Shaping a minibinder against archease

The binder covers a patch of archease formed by a helix, neighbouring strands and loops, where tyrosines and small side chains lie among charged ones. The binder has 72 residues, and its contacts come from two helices.

Target sequence: MKKYELIDHTADIAIKAYGKNLSEAFENAAKAMFDIITDSSEVDSIGQYDVELEAPDLEQLLVDWLSELLYLNTARNQVFGFFKVELDEKKSKLKAKVFGDKFDLSKHKIGAEIKAVTYHMLEVRKKRPFHVQVLFDI

Starting binder: SKLNEILVLLNQFQHQMGQLPKEEAEVIEAGLSSGPGSISEEEAREKIEKILRNMRGAPSFFERSVERVLAQ

Structure prediction before any mutation:
């Protein structure tokens, strides 16, 4: 099963990420974001971050999820390649373990710079087939 | 540094929302710059503290993230 696909847009990049459940769709959205950032580089699981988030709804939770990871990339020079997400859909809470490495030009390529996760094209499909959709400001 | 992390968060907020006043956007850009148009760390800190006090409509994620950085 394909985990995500690029959606045609002018200057920015939109993704649609799929999963067998919403947790997997959130994982695959994060994978897609880092494939964009690293030009699909392999990222070893050298280190780990734990993420816990709560939001008013699942749509905001998706934005906050990706925004936290983008912050770690931009401010702490991290890139991630593996994501384990546990969602409490009724409470709109997320717990995750995120695995990756410090960005290093000897290991990783430079893809696109993502400036922000936006509210454009934002969608969380809460039943089969599960997917999430979001647009990144490049 | 804590200042740099705050500037990164503010820059994300600006691009996510698209609505900071021009003067605040220029402070963020100057604080992140390392060439012409840059400002000193102390000057950036003073201006950033003013922006943070006047923030409105910020998602709770950004407020919590700024608080987390400041508590370090």
């Amino acid at each position: 099963m394909k985990k995500y696909e690029l959606i045609d847009h002018t200057a920015d990049i939109a993704i649609k990420a799929y999963g067998k459940n919403l947790s997997e769709a959130f994982e695959n959205a994060a994978k897609a974001m880092f494939d964009i950032i690293t030009d699909s580089s392999e990222v070893d699981s050298i280190g780990q971050y734990d993420v816990e988030l709560e939001a008013p709804d699942l749509e905001q939770l998706l934005v906050d999820w990706l925004s936290e990871l983008l912050y770690l990339n931009t401010a702490r020079n991290q890139v991630f390649g593996f994501f384990k997400v546990e969602l409490d859909e009724k409470k709109s809470k997320l717990k995750a373990k995120v695995f990756g490495d410090k960005f290093d030009l000897s290991k990783h390529k430079i893809g696109a710079e993502i400036k922000a996760v936006t509210y454009h094209m934002l969608e969380v499909r809460k039943k089969r087939p599960f997917h999430v959709q979001v647009l990144f400001d490049i | 540094s804590k200042l740099n992390e705050i500037l990164v968060l503010l820059n994300q907020f600006q691009h996510q929302m698209g609505q900071l006043p021009k003067e605040e956007a220029e402070v963020i850009e100057a604080g992140l710059s390392s060439g012409p148009g840059s400002i000193s760390e102390e000057e950036a800190r003073e201006k950033i503290e003013k922006i943070l006090r006047n923030m409105r409509g910020a998602p709770s994620f950004f407020e919590r993230s700024v608080e987390r950085v400041l508590a370090q």

Nothing here comes from experiment: structures and binding effects alike are computed. Each step alters the baseline, the best design so far, and is compared with it.

Problem: If we make Glu5Trp, Val8Trp and Phe61Asn in the binder, do we lose affinity?

Solution: Yes, predicted affinity falls sharply, and no reliable complex emerges. In the first helix, Glu5 hydrogen-bonds to target Tyr71 and pairs with Arg76, while Val8 rests on target Thr74 and Ala75. Phe61, in the second, covers target Asp64, Ser67 and Glu68. Lost charge, crowding or lost packing could each be responsible.

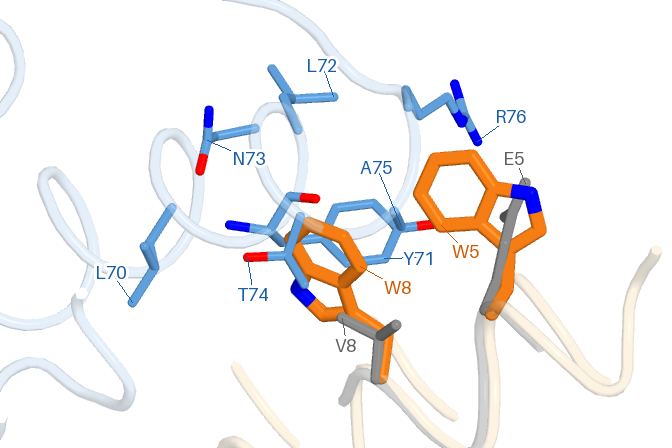
Glu5Trp and Val8Trp overlaid on the earlier pose near target Tyr71, Thr74, Ala75 and Arg76, with old side chains gray, new ones orange and target residues blue. These views use one predicted model apiece and draw its polar contacts as dashes; the text follows the consensus of the predictions, so the two can differ.

Problem: What happens to binding with Glu5Trp, Arg64His and Arg68Tyr?

Solution: Predicted binding decreases greatly, leaving the pose uncertain. Besides Glu5, the binder gives up two second-helix arginines: Arg64 hydrogen-bonds to the backbone of target Glu54, and Arg68 forms a salt bridge with target Glu68. Their effects cannot be separated here.

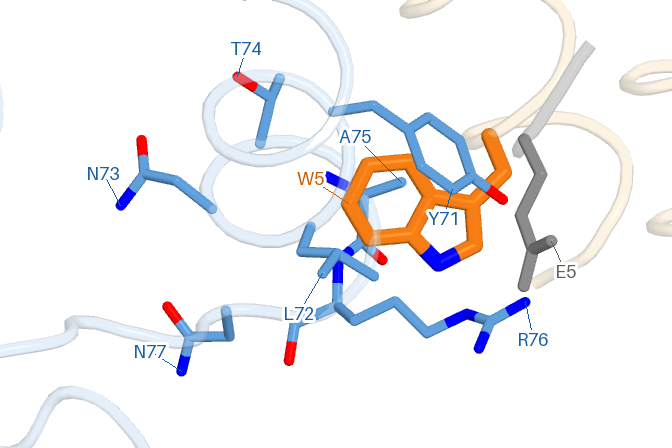
Glu5Trp overlaid on the earlier pose near target Tyr71 and Arg76.

Problem: Is complex formation favoured or disfavoured by Arg68His alone?

Solution: Strongly disfavoured, the prediction says, with no dependable pose. Histidine is shorter than arginine and mostly neutral, so it probably cannot sustain the salt bridge to target Glu68.

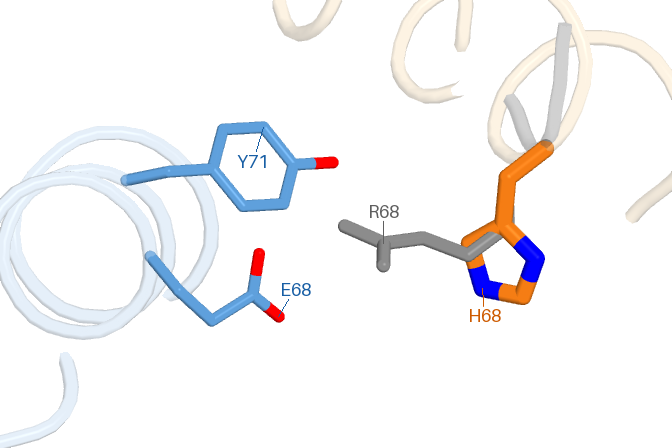
Arg68His overlaid on the earlier pose beside target Glu68 and Tyr71.

Problem: If we make Arg68Phe, do we lose affinity?

Solution: Yes, computed affinity falls steeply, and the binder's placement is unresolved. A phenyl ring offers packing surface but no charge to complement target Glu68.

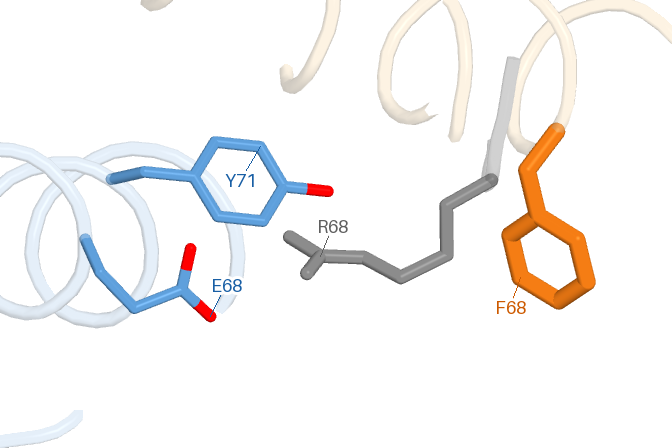
Arg68Phe overlaid on the earlier pose beside target Glu68 and Tyr71.

Problem: What happens to binding with Asn4Tyr and Ser65Thr?

Solution: Predicted binding increases, and both changes enter the baseline. Asn4, early in the first helix, has no lasting target contact, whereas tyrosine reaches target Ala75 and lies against it. In the second helix, serine and threonine alike only graze target Glu68. The ring's added packing is a plausible cause, though neither change is tested alone.

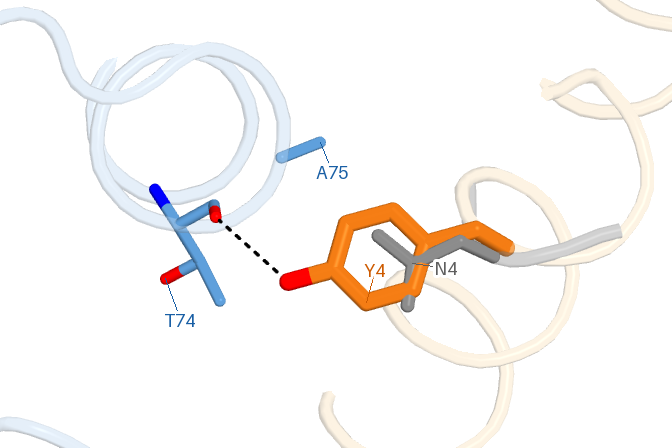
Asn4Tyr beside target Thr74 and Ala75.

Problem: Is complex formation favoured or disfavoured by Arg68Tyr?

Solution: Heavily disfavoured in the model, which finds no convincing arrangement. Tyrosine can donate a hydrogen bond, but that apparently cannot replace arginine's charge pairing with target Glu68.

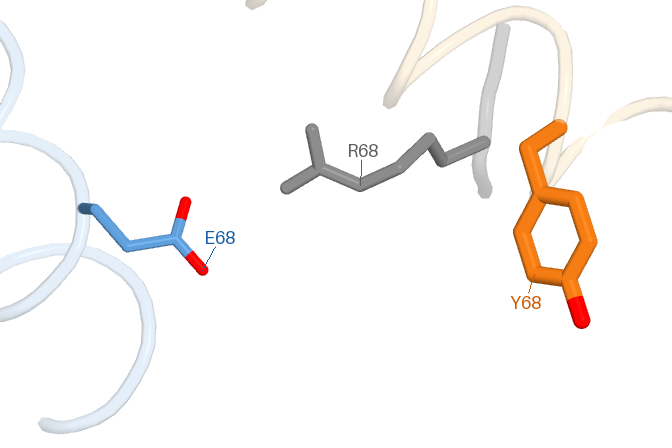
Arg68Tyr overlaid on the earlier pose beside target Glu68.

Problem: If we make Val8Leu and Leu9Arg, do we lose affinity?

Solution: Yes, expected affinity drops a long way, without a trustworthy pose. In the first helix, Val8 fits against target Thr74 and Ala75, and Leu9 against target Tyr71. Leucine may crowd the first site, or arginine may bring unwelcome charge to the second.

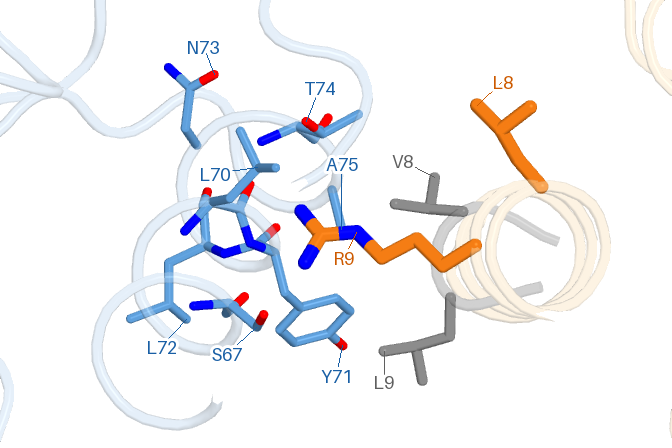
Val8Leu and Leu9Arg overlaid on the earlier pose near target Tyr71, Thr74 and Ala75.

Problem: What happens to binding with Gln12Met and Gln19His?

Solution: Modelled binding increases, and the pair is kept. Gln12, midway along the first helix, hydrogen-bonds to the backbone of target Ser67 and touches Leu70. Methionine gives up that bond but nestles against target Ser67, Leu70 and Tyr71, a largely nonpolar spot that seems suited to a flexible, greasy side chain. Binder position 19 makes no stable contact before or after, although it could still contribute.

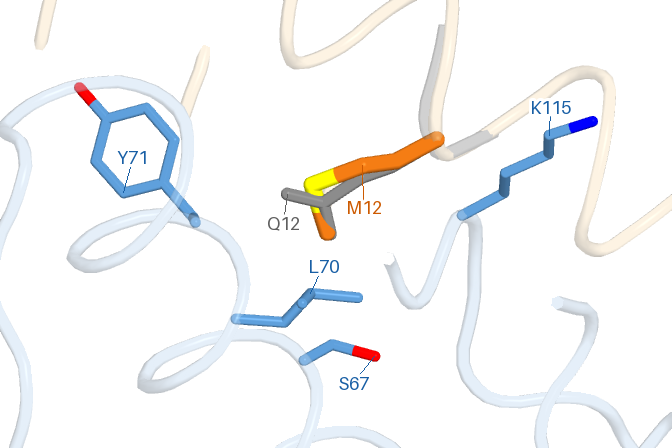
Gln12Met among target Ser67, Leu70 and Tyr71.

Problem: Is complex formation favoured or disfavoured by Pro21Leu?

Solution: Favoured, by prediction, so Leu21 joins the baseline. Neither residue at this first-helix position holds a target contact. Elsewhere, binder His19 now meets target Thr118 and Asp137, and binder Glu5 meets target Ala75, while binder Gln16 loses its hydrogen bond to target Tyr119. Removing proline may let the helix settle differently.

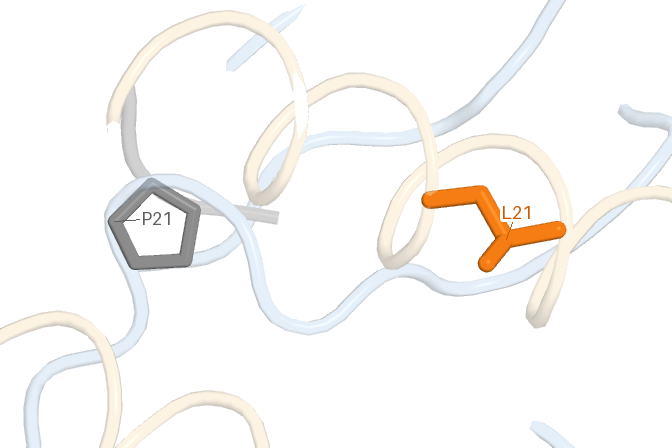
Pro21Leu with the old binder overlaid on the new pose and no target residue near enough to draw.

Problem: If we make Asn54Ile, do we lose affinity?

Solution: Yes, predicted affinity falls. Both side chains, on the second helix, lie against target Tyr119, but binder Leu20 loses its contact with that ring. Binder His19 gains contacts with target Asp12 and His120, and binder Glu23 bonds to His120, without rescuing the design. Branched isoleucine may disturb the fit around the tyrosine.

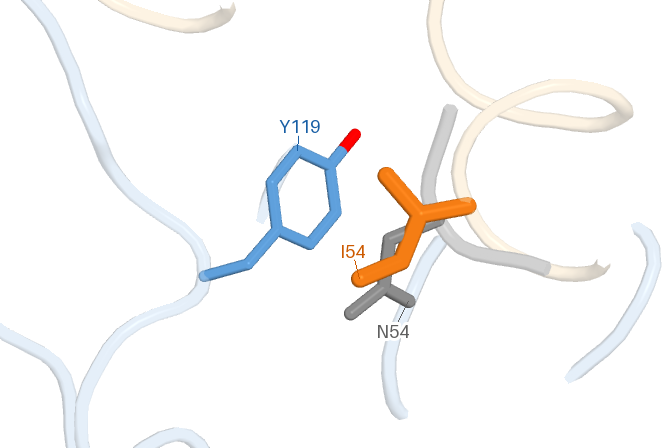
Asn54Ile beside target Tyr119.

Problem: What happens to binding with Arg68Met?

Solution: Computed binding decreases drastically, and no pose is credible. Methionine is long and flexible like arginine, but neutral. Taken with the histidine, phenylalanine and tyrosine results, this suggests that positive charge facing target Glu68 is what matters.

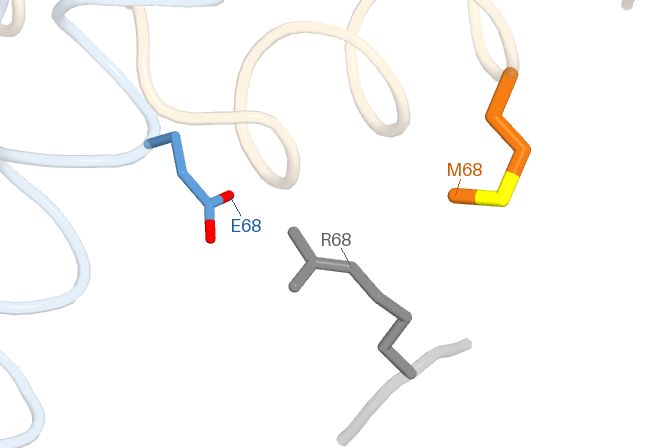
Arg68Met overlaid on the earlier pose beside target Glu68.

Problem: Is complex formation favoured or disfavoured by Leu52Phe, Pro59Leu and Glu67Arg?

Solution: Favoured in the calculation, and all three carry forward. These second-helix positions stay without persistent target contacts, but the backbone of binder Asn54 gains a hydrogen bond to target Tyr119. A steadier helix without proline is one possible explanation, though no single change can take the credit.

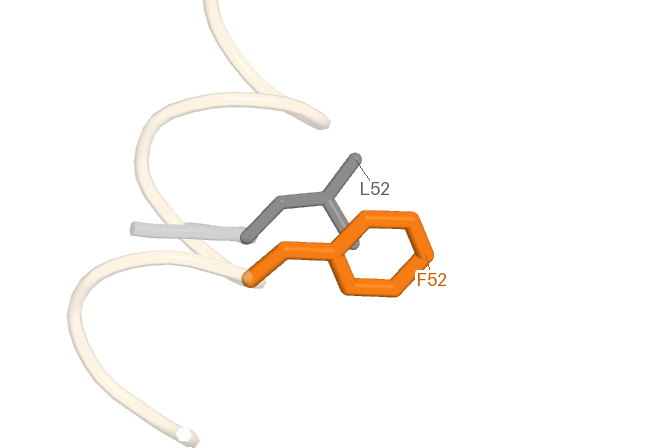
Leu52Phe, with no target residue near enough to draw.

Problem: If we make Pro36Glu, do we lose affinity?

Solution: No, predicted affinity is about the same, and the baseline stands. Neither residue engages the target from this binder loop, where proline has no helix to disrupt.

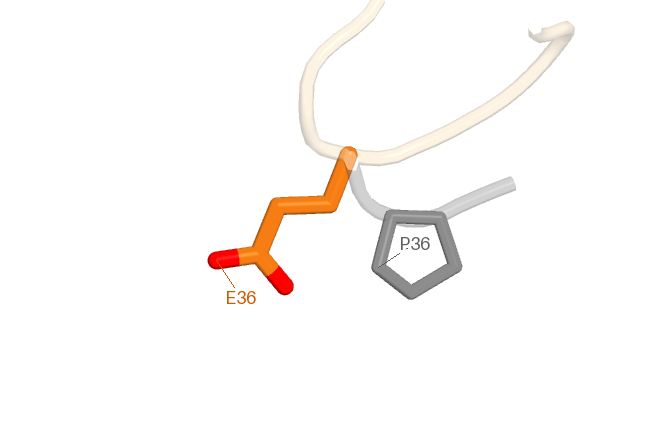
Pro36Glu, with no target residue near enough to draw.

Problem: What happens to binding with Tyr4Trp?

Solution: Modelled binding stays roughly put, so tyrosine remains. Both rings lie on target Ala75, and the hydrogen bond moves from the backbone of target Thr74 to that of Ala75. The larger ring appears to do the same job.

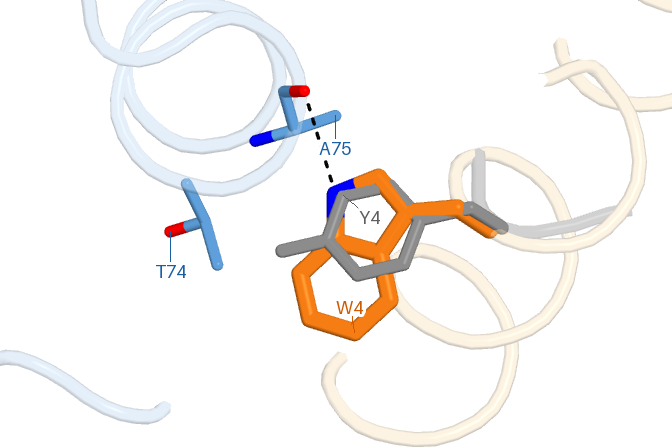
Tyr4Trp beside target Thr74 and Ala75.

Problem: Is complex formation favoured or disfavoured by Thr65Tyr?

Solution: Disfavoured, according to the prediction. Where threonine only brushes target Glu68, tyrosine hydrogen-bonds to it and presses on both it and target Tyr71. However, binder Arg68 loses its salt bridge to Glu68, binder Gln72 its bond to target Arg76, and binder Glu5 its contact with target Ala75. The ring probably displaces better interactions than it supplies.

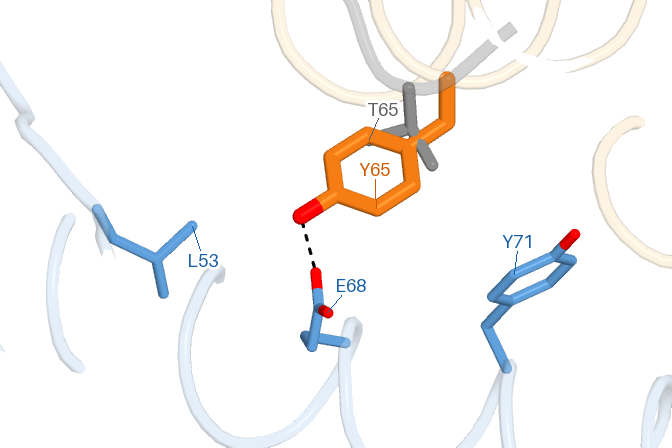
Thr65Tyr near target Leu53, Glu68 and Tyr71.

Problem: If we make Glu63Leu, do we lose affinity?

Solution: No, we gain predicted affinity, and Leu63 is kept. This second-helix position has no regular target contact with either residue, and binder Gln16 stops touching target Tyr119. The contacts do not explain the gain.

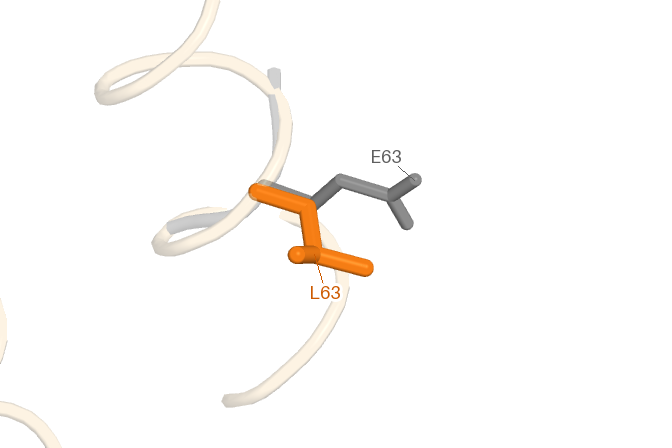
Glu63Leu, with no target residue near enough to draw.

The best design overall carries Asn4Tyr, Gln12Met, Gln19His, Pro21Leu, Leu52Phe, Pro59Leu, Glu63Leu, Ser65Thr and Glu67Arg. It is predicted to bind far better than the start, with a confidently modelled interface.

Final binder: SKLYEILVLLNMFQHQMGHLLKEEAEVIEAGLSSGPGSISEEEAREKIEKIFRNMRGALSFFLRTVRRVLAQ

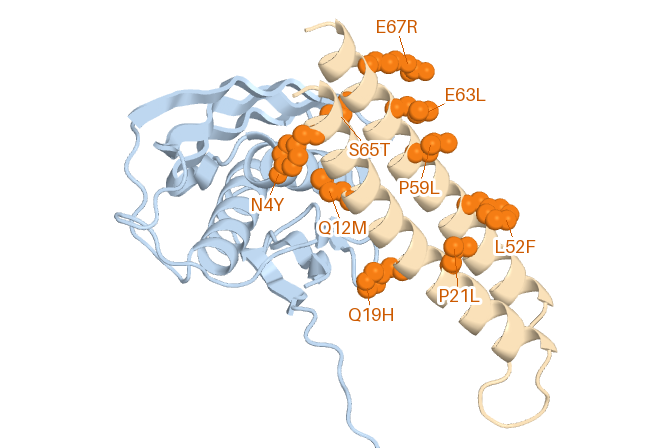
The whole final complex, with the target pale blue, the binder pale orange and side chains that differ from the start as orange spheres.

What does this target want from a binder? Most clearly, the predictions favour arginine at binder position 68, opposite target Glu68. They also favour nonpolar cover for target Leu70, Tyr71, Thr74 and Ala75, supplied by binder Val8, Leu9, Met12 and an aromatic residue at 4, with Phe61 lying along the same target helix.

Polar contacts frame this core: binder Glu5 pairs with target Arg76, binder Arg64 with target Asp64, and binder His15 and His19 bond to target Asp137. Binder Leu20, Asn54 and Ala58 gather around target Tyr119. Most of these roles rest on modelled contacts or grouped changes.

Away from the interface, the predictions favour leucine over helical proline, shown alone at position 21. They argue against neutral replacements at 68, a bulky ring at 65, isoleucine at 54, and the tested combinations that enlarge residues 5, 8 or 9.